# Shaping a nanobody against a TonB C-terminal domain

The nanobody covers a surface where loops rich in leucine and proline meet several strands and a helix, mixing hydrophobic side chains with positively charged arginines. The target is a TonB C-terminal domain-containing protein from Oxalobacteraceae. All structures and binding effects here come from computer prediction, not from experiments.

Target sequence: MERTPPRTPAAIQLAANIDAYKSLAAQQIMAANGAYTFNGRLPPLLPAIVVLDLSVGPDGELKSVRVHRSRDSEASAAALAAVRRVQELFPPAAHLMHRHARTFDFSETFLFNEQYRFQLRTLSGPQ

Starting nanobody: EVQLQESGGGLVQAGGSLRLSCAASGRTSSIFNIGWFRQAPGKEREFVAEIYWSSDSTYYADSVKGRFTISRDNAKNTVYLQMNSLKPEDTAVYYCAAVDLDEGKPPYWGQGTQVTVSS

Folding the sequences together gives this model.
């Protein structure tokens, strides 16, 4: 007897902590943005860095995304667009939220090359 | 809030060696990497070498591989560029730069140190 495979990625699970949550969310952003990313070594000076603040609801619905810090407006627009390309819910967040919070808030940092393709700080690790 | 001070530049004969230092001060805990760049007269600034603060991974421009070595002294918050087998083409102002990812700030730059290689 064969079970029907799940309709979502097999690795979906409740994140144990904030770092795990950010890793899953970053993976979803990368998956939605294959044409806009780059692999390999970060450029020496990082032509643009954009810090976004994201807010999600208890079920992972994106409530807001905004630029916290940036020195490059084209990169800011690219980073915002990259988050908005994610079509599915972000991971469930209710278990990580404070008792009275309406949203789960976290940040992600976009690291751009000279072609305005990006890596995410959460997934880049030590170089 | 990070300040960088280069030292060690000067005049040297082709084939000689120099060691440049880049001393970092201020809020150094958030430094992501430090790199060396150079600018020769009439040319654009170019990458020379870099070192990543957490991993000590190093990278070099092709033109300096095998001749230059970047290193750091964690206790002194100082990055060194050992330059061996110097050529006249290495003549430039050498700058160090530090990248800080935490607030999306521009790189911090030193004032530069002149290296002149005579034949």
């Amino acid at each position: 007897m064969e079970r029907t495979p799940p309709r979502t990625p097999a690795a979906i699970q409740l994140a144990a902590n904030i770092d795990a949550y950010k890793s899953l969310a970053a993976q979803q952003i990368m998956a939605a943005n294959g044409a806009y990313t780059f692999n390999g070594r970060l450029p020496p000076l990082l032509p643009a860095i954009v810090v976004l603040d994201l807010s999600v609801g208890p079920d992972g619905e994106l409530k807001s995304v905004r630029v916290h810090r940036s020195r490059d407006s084209e990169a800011s627009a690219a980073a915002l667009a990259a988050v908005r390309r994610v079509q599915e819910l972000f991971p469930p967040a209710a278990h990580l939220m404070h008792r009275h919070a309406r949203t789960f808030d976290f940040s992600e940092t976009f690291l751009f090359n000279e072609q305005y393709r990006f890596q995410l700080r959460t997934l880049s690790g030590p170089q | 809030e990070v300040q960088l001070q280069e030292s060690g530049g000067g005049l040297v004969q082709a084939g000689g060696s120099l060691r440049l230092s880049c001393a970092a001060s201020g809020r150094t805990s958030s430094i992501f990497n430090i790199g060396w760049f150079r600018q020769a007269p009439g040319k654009e600034r170019e990458f020379v070498a870099e070192i990543y603060w957490s991993s000590d991974s190093t990278y070099y421009a092709d033109s300096v591989k095998g001749r230059f070595t970047i290193s750091r002294d964690n206790a002194k918050n100082t990055v060194y560029l050992q330059m061996n087998s110097l050529k006249p083409e290495d003549t430039a102002v050498y700058y160090c730069a530090a990248v800080d990812l935490d607030e999306g700030k521009p790189p911090y730059w030193g004032q530069g140190t002149q290296v002149t290689v005579s034949s």

Numbering is sequential along each chain, not an antibody scheme. Every swap is in the binder, and each candidate is built on and compared with the best design so far.

## Pro106→Asp

Pro106, in CDR3, packs against target Arg71. How does an acid fare there?

Prediction: Affinity is much lower, with no reliable pose. Proline may be shaping this version of the loop. The starting design stays.

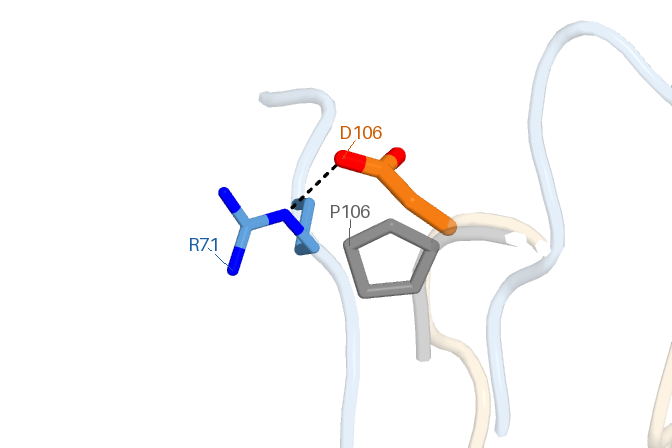
Pro106→Asp beside target Arg71, with the old side chain gray, the new one orange and the target blue. Here and below, any dashes link polar atoms that lie close in one sampled model; the description keeps to bonds found in a majority of the models.

## Asn33→Arg

Asn33, in CDR1, has no steady target contact. What does a long, positive side chain do?

Prediction: The candidate binds far worse and is dropped. No trustworthy pose emerges, though repulsion from the target's arginines is a possible cause.

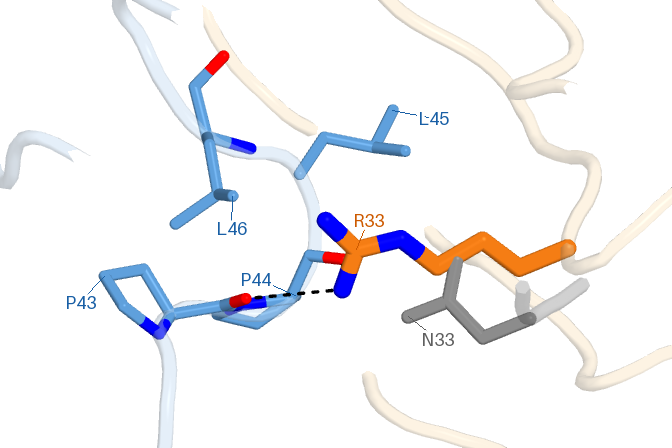
Asn33→Arg with target Pro43, Pro44, Leu45 and Leu46.

## Gly104→Ala

Gly104, in CDR3, only grazes target Ile49, Arg69 and Arg71. What does a methyl group change?

Prediction: Affinity is higher, and the swap is carried forward. Ala104 rests against Ile49 and Arg69, although binder Phe32 loses target Leu46. Alanine may fill a small gap or steady the loop.

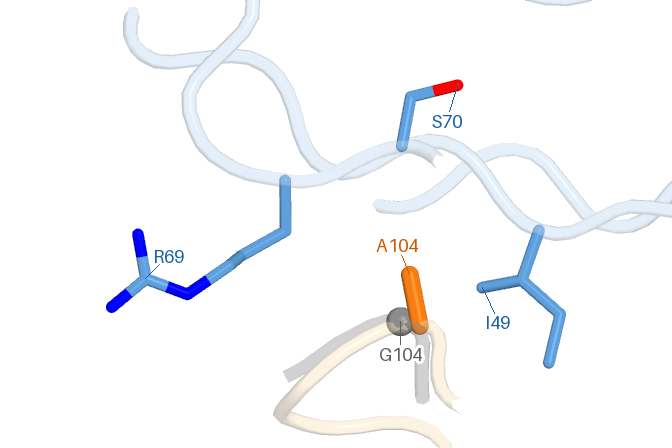
Gly104→Ala with target Ile49, Arg69 and Ser70.

## Tyr59→Gln

Tyr59, in CDR2, lies against target Arg41 and Gln127 and hydrogen-bonds to the latter's backbone. How does glutamine compare?

Prediction: The swap strongly destabilizes the complex and is discarded. Gln59 keeps only Arg41. Binder Glu50 loses its salt bridge to that arginine and binder Phe37 leaves target Pro44, suggesting a wider disturbance.

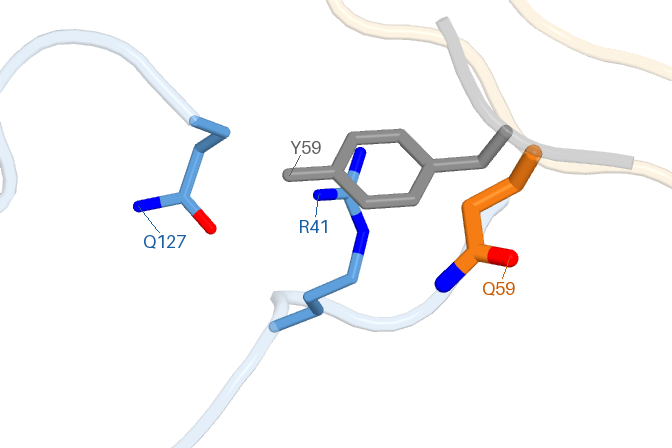
Tyr59→Gln with target Arg41 and Gln127.

## Pro107→Tyr

Pro107, in CDR3, sits against target Leu45. What happens with an aromatic ring?

Prediction: Binding is far worse, so proline stays. Tyr107 keeps Leu45 and hydrogen-bonds to the backbone of target Leu46, but binder Pro106 loses target Arg71. The broad ring may displace the loop.

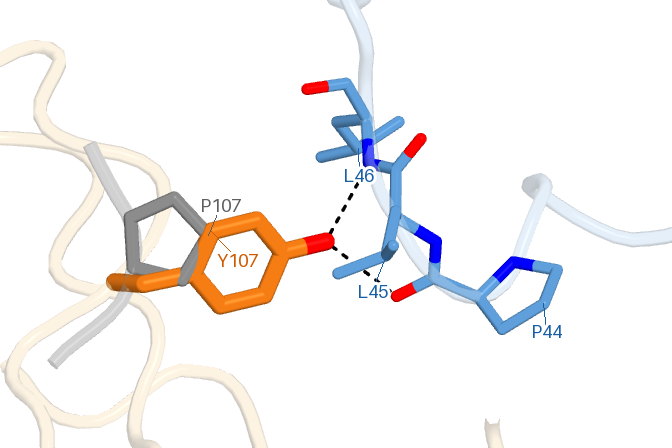
Pro107→Tyr with target Pro44, Leu45 and Leu46.

## Asn33→Arg, Lys105→Pro, Pro106→Asp and Pro107→Met

Asn33 skims target Pro44, Lys105 and Pro106 touch target Arg71 (the lysine only lightly), and Pro107 meets target Leu45. How do these swaps act together?

Prediction: The combination stabilizes the complex and becomes the best design so far. Arg33 packs against Pro44 and hydrogen-bonds to the backbone of target Leu42, Pro43 and Pro44, despite nearing the like-charged target Arg41. Pro105 rests on target Val51 and Arg69, with a backbone hydrogen bond to the latter. Asp106 forms a salt bridge with Arg71, and Met107 covers target Leu45 and Leu46.

Elsewhere, binder Tyr52 and Tyr108 gain hydrogen bonds to Arg41 and Arg69 respectively, while binder Glu103 loses its salt bridge to Arg69. No single swap can take the credit. Arg33 and Asp106 were each deleterious alone, so their effects appear to depend on context.

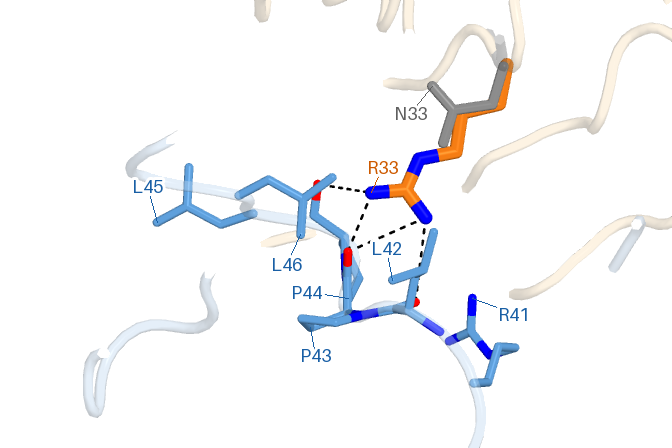
Asn33→Arg with target Arg41 and the stretch from Leu42 to Leu46.

## Phe32→Gly, Arg33→Ile, Ala104→Pro and Asp106→Asn

Phe32 contacts target Leu42, Arg33 bonds to the backbone there, Ala104 brushes target Arg69, and Asp106 pairs with target Arg71. What follows from replacing them all?

Prediction: The set is strongly deleterious and is dropped. No dependable pose forms. Losing CDR1's ring and hydrogen bonds may contribute, but the effects cannot be separated.

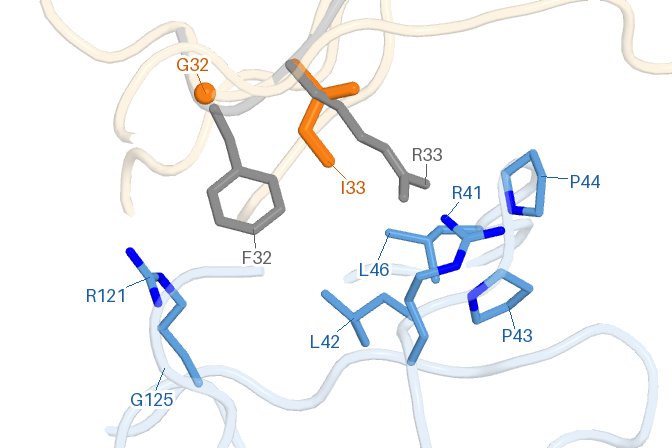
Arg33→Ile and Phe32→Gly, overlaid on the earlier design's pose, near target Arg41, Leu42, Pro43 and Pro44.

## Asp106→Gly

Asp106 makes a salt bridge with target Arg71. What does removing its side chain do?

Prediction: The swap is neutral, and aspartate stays. Gly106 hardly reaches Arg71. Some hydrogen bonds disappear, while binder Leu101 and Glu103 gain backbone bonds to target Arg121 and Arg69 respectively. The loop seems able to compensate for the missing bridge.

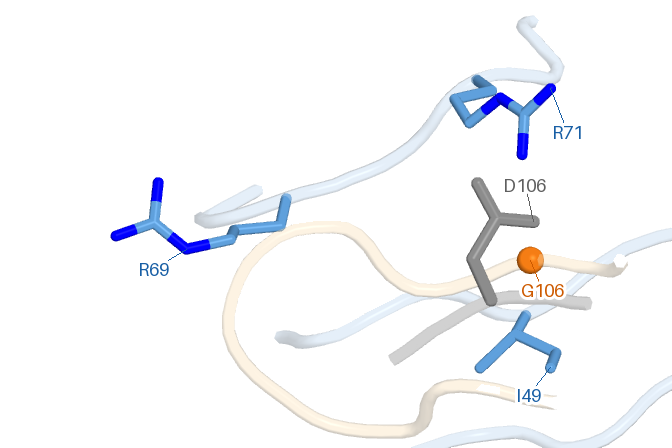
Asp106→Gly with target Ile49, Arg69 and Arg71.

## Tyr59→Val

Tyr59 now packs only against target Arg41. How does a small, branched residue compare?

Prediction: Affinity is about unchanged, and tyrosine stays. Val59 just grazes Arg41. The ring may matter less than when glutamine was tried, since it no longer holds target Gln127.

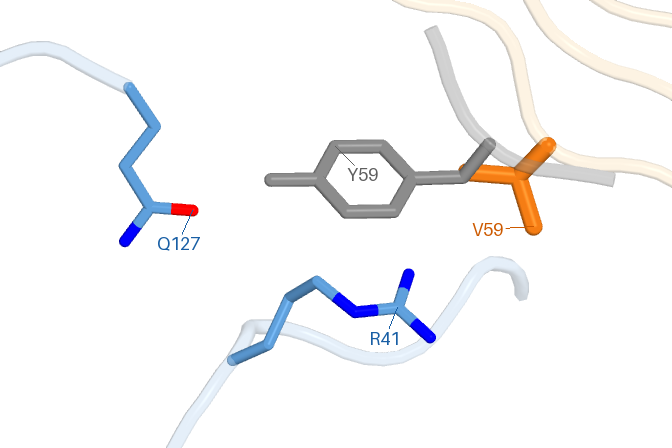
Tyr59→Val with target Arg41 and Gln127.

## Pro105→Tyr

Pro105 rests on target Val51 and Arg69 and bonds to the latter through its backbone. What does tyrosine do here?

Prediction: This candidate binds far worse and is set aside. Tyr105 lies against target Arg69 and Arg71, giving up Val51 and the backbone bond. Binder Arg33, Tyr52 and Tyr108 also lose hydrogen bonds, suggesting that proline positions more than itself.

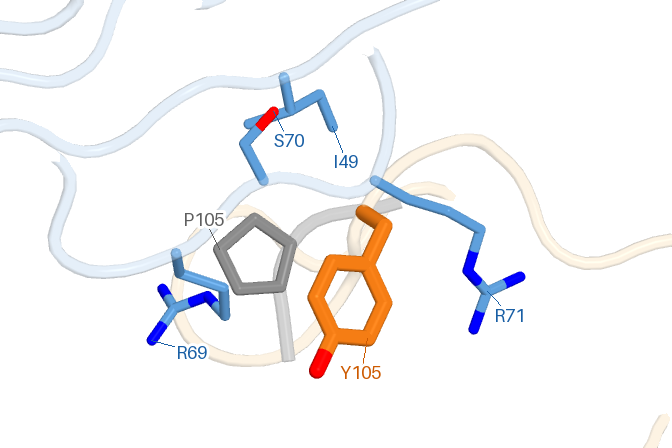
Pro105→Tyr, with the old binder overlaid on the new pose, near target Ile49, Arg69, Ser70 and Arg71.

## Pro105→Glu

Pro105 sits on target Val51 and Arg69. How does a negative charge fare?

Prediction: Affinity is much lower, so proline remains. Glu105 forms a salt bridge with target Arg71 but leaves Val51 and Arg69. Charge pairing apparently cannot replace proline's fit.

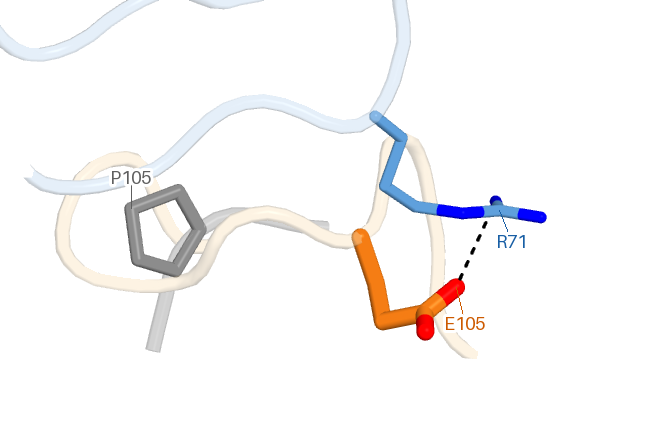
Pro105→Glu, with the old binder overlaid on the new pose, beside target Arg71.

## Leu101→Tyr

Leu101, in CDR3, nestles against target Leu111 and Arg121. What does a larger side chain bring?

Prediction: The complex is greatly destabilized, and leucine is kept. Tyr101 retains Arg121 but loses Leu111, and binder Pro105 no longer packs against target Arg69. Tyrosine is probably too bulky or polar for this spot.

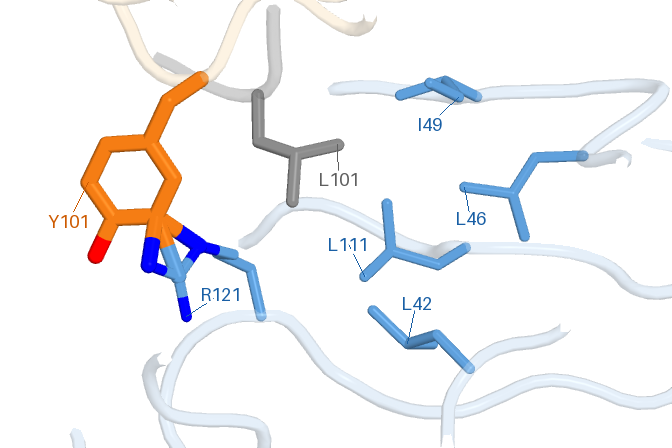
Leu101→Tyr with target Leu42, Leu46, Ile49, Leu111 and Arg121.

## Tyr52→Met, Leu101→Trp, Pro105→Tyr and Asp106→Ser

On the target, Tyr52 engages Arg41 and Gln127, Leu101 meets Leu111 and Arg121, Pro105 covers Val51 and Arg69, and Asp106 pairs with Arg71. What is the joint effect?

Prediction: Binding is far worse, with no credible pose, and the set is discarded. Tyr105 was deleterious alone, but the other swaps may contribute.

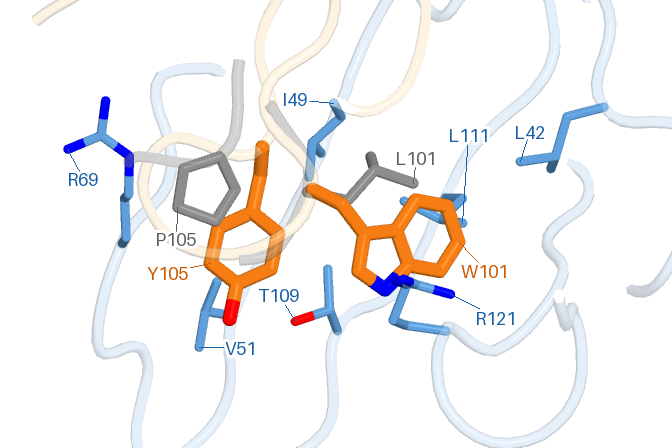
Leu101→Trp and Pro105→Tyr, overlaid on the earlier design's pose, near target Val51, Arg69, Leu111 and Arg121.

## Pro105→Phe

Pro105 contacts target Val51 and Arg69. How does an aromatic ring without a hydroxyl behave?

Prediction: The swap is strongly deleterious and is not kept. Like tyrosine, Phe105 lies on target Arg69 and Arg71, without Val51 or the backbone bond. All three replacements lose those contacts, which points to proline's compact, constrained shape.

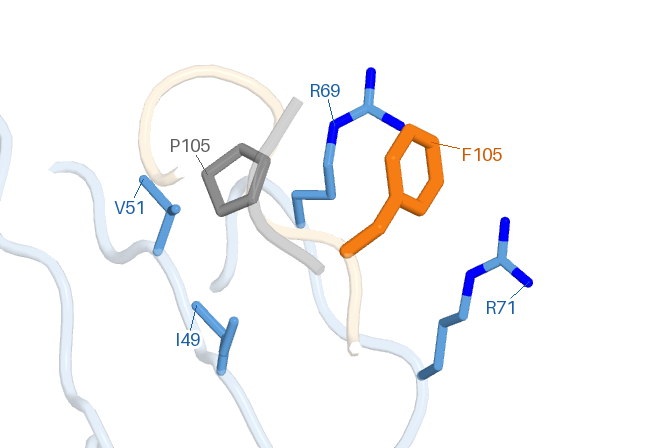
Pro105→Phe with target Ile49, Val51, Arg69 and Arg71.

## Arg33→Tyr, Leu101→Tyr, Ala104→Arg and Tyr108→Ile

Arg33 bonds to the target backbone around Pro43, and Leu101 meets target Leu111 and Arg121. Ala104 brushes target Arg69, to which Tyr108 hydrogen-bonds. How does this combination fare?

Prediction: Affinity is far lower, no pose is reliable, and the candidate is dropped. Tyr101 was deleterious alone, and Arg104 might repel Arg69, but the cause remains unresolved.

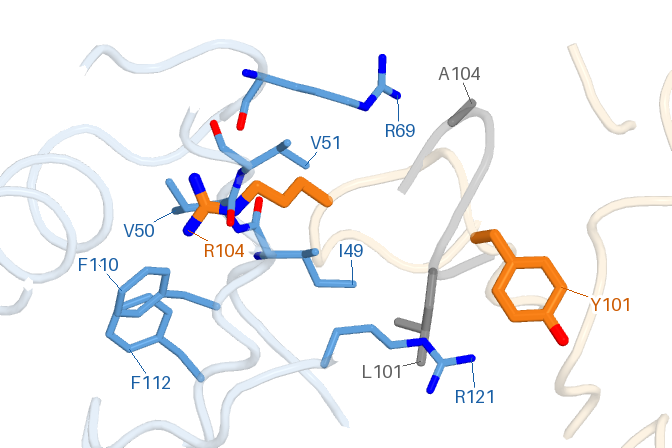
Leu101→Tyr and Ala104→Arg, overlaid on the earlier design's pose, near target Ile49, Val51, Arg69 and Arg121.

## Ala104→Gly

Ala104 now makes only glancing contact with target Arg69. What does returning to glycine do?

Prediction: The candidate binds far worse, so alanine stays. Gly104 still grazes Arg69, so local contacts do not explain the result. Binder Arg33 and Tyr52 lose hydrogen bonds to target Leu42 and Arg41 respectively, perhaps because a looser loop shifts the pose.

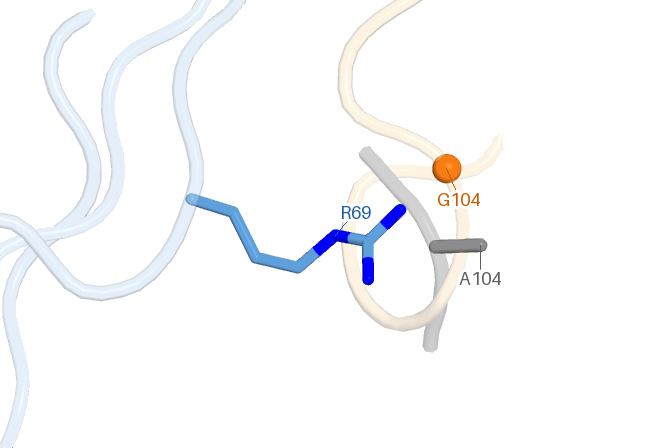
Ala104→Gly beside target Arg69.

## The resulting design

The best design overall carries Asn33→Arg, Gly104→Ala, Lys105→Pro, Pro106→Asp and Pro107→Met. It is predicted to bind far better than the starting nanobody, with a confidently modelled interface.

Final nanobody: EVQLQESGGGLVQAGGSLRLSCAASGRTSSIFRIGWFRQAPGKEREFVAEIYWSSDSTYYADSVKGRFTISRDNAKNTVYLQMNSLKPEDTAVYYCAAVDLDEAPDMYWGQGTQVTVSS

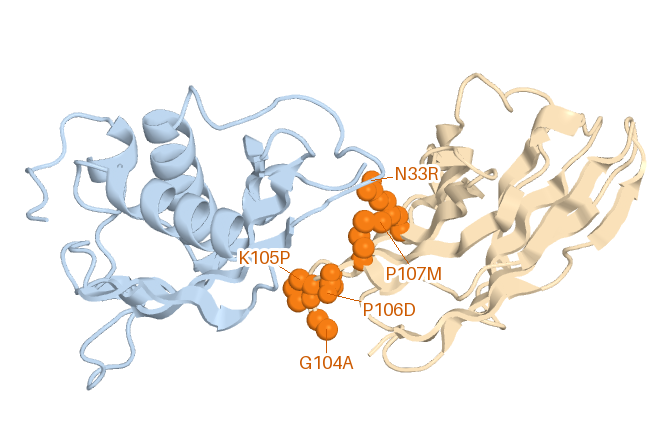
The final complex, with the target pale blue, the binder pale orange and side chains that differ from the start as orange spheres.

## What this target wants from a binder

The predictions favor hydrophobic cover for the target loop from Leu42 to Leu46, supplied by binder Phe32, Phe37, Phe47 and Met107, with Arg33 bonding to its backbone. Acids and tyrosines meet the target's arginines: binder Glu50 and Tyr52 at Arg41, Asp102 at Arg121, and Tyr108 at Arg69. These roles rest on modelled contacts more than on isolated swaps.

The clearest predicted preferences are in CDR3: leucine at 101 against target Leu111, alanine at 104, and proline at 105 against target Val51 and Arg69. In the final design, binder position 59 tolerates valine and 106 tolerates glycine.

The predictions argue against tyrosine at 101, glycine at 104, and aromatics or glutamate at 105. In the earlier design they also disfavor glutamine at 59 and tyrosine at 107, and they favor introducing Arg33 and Asp106 only together with Pro105 and Met107.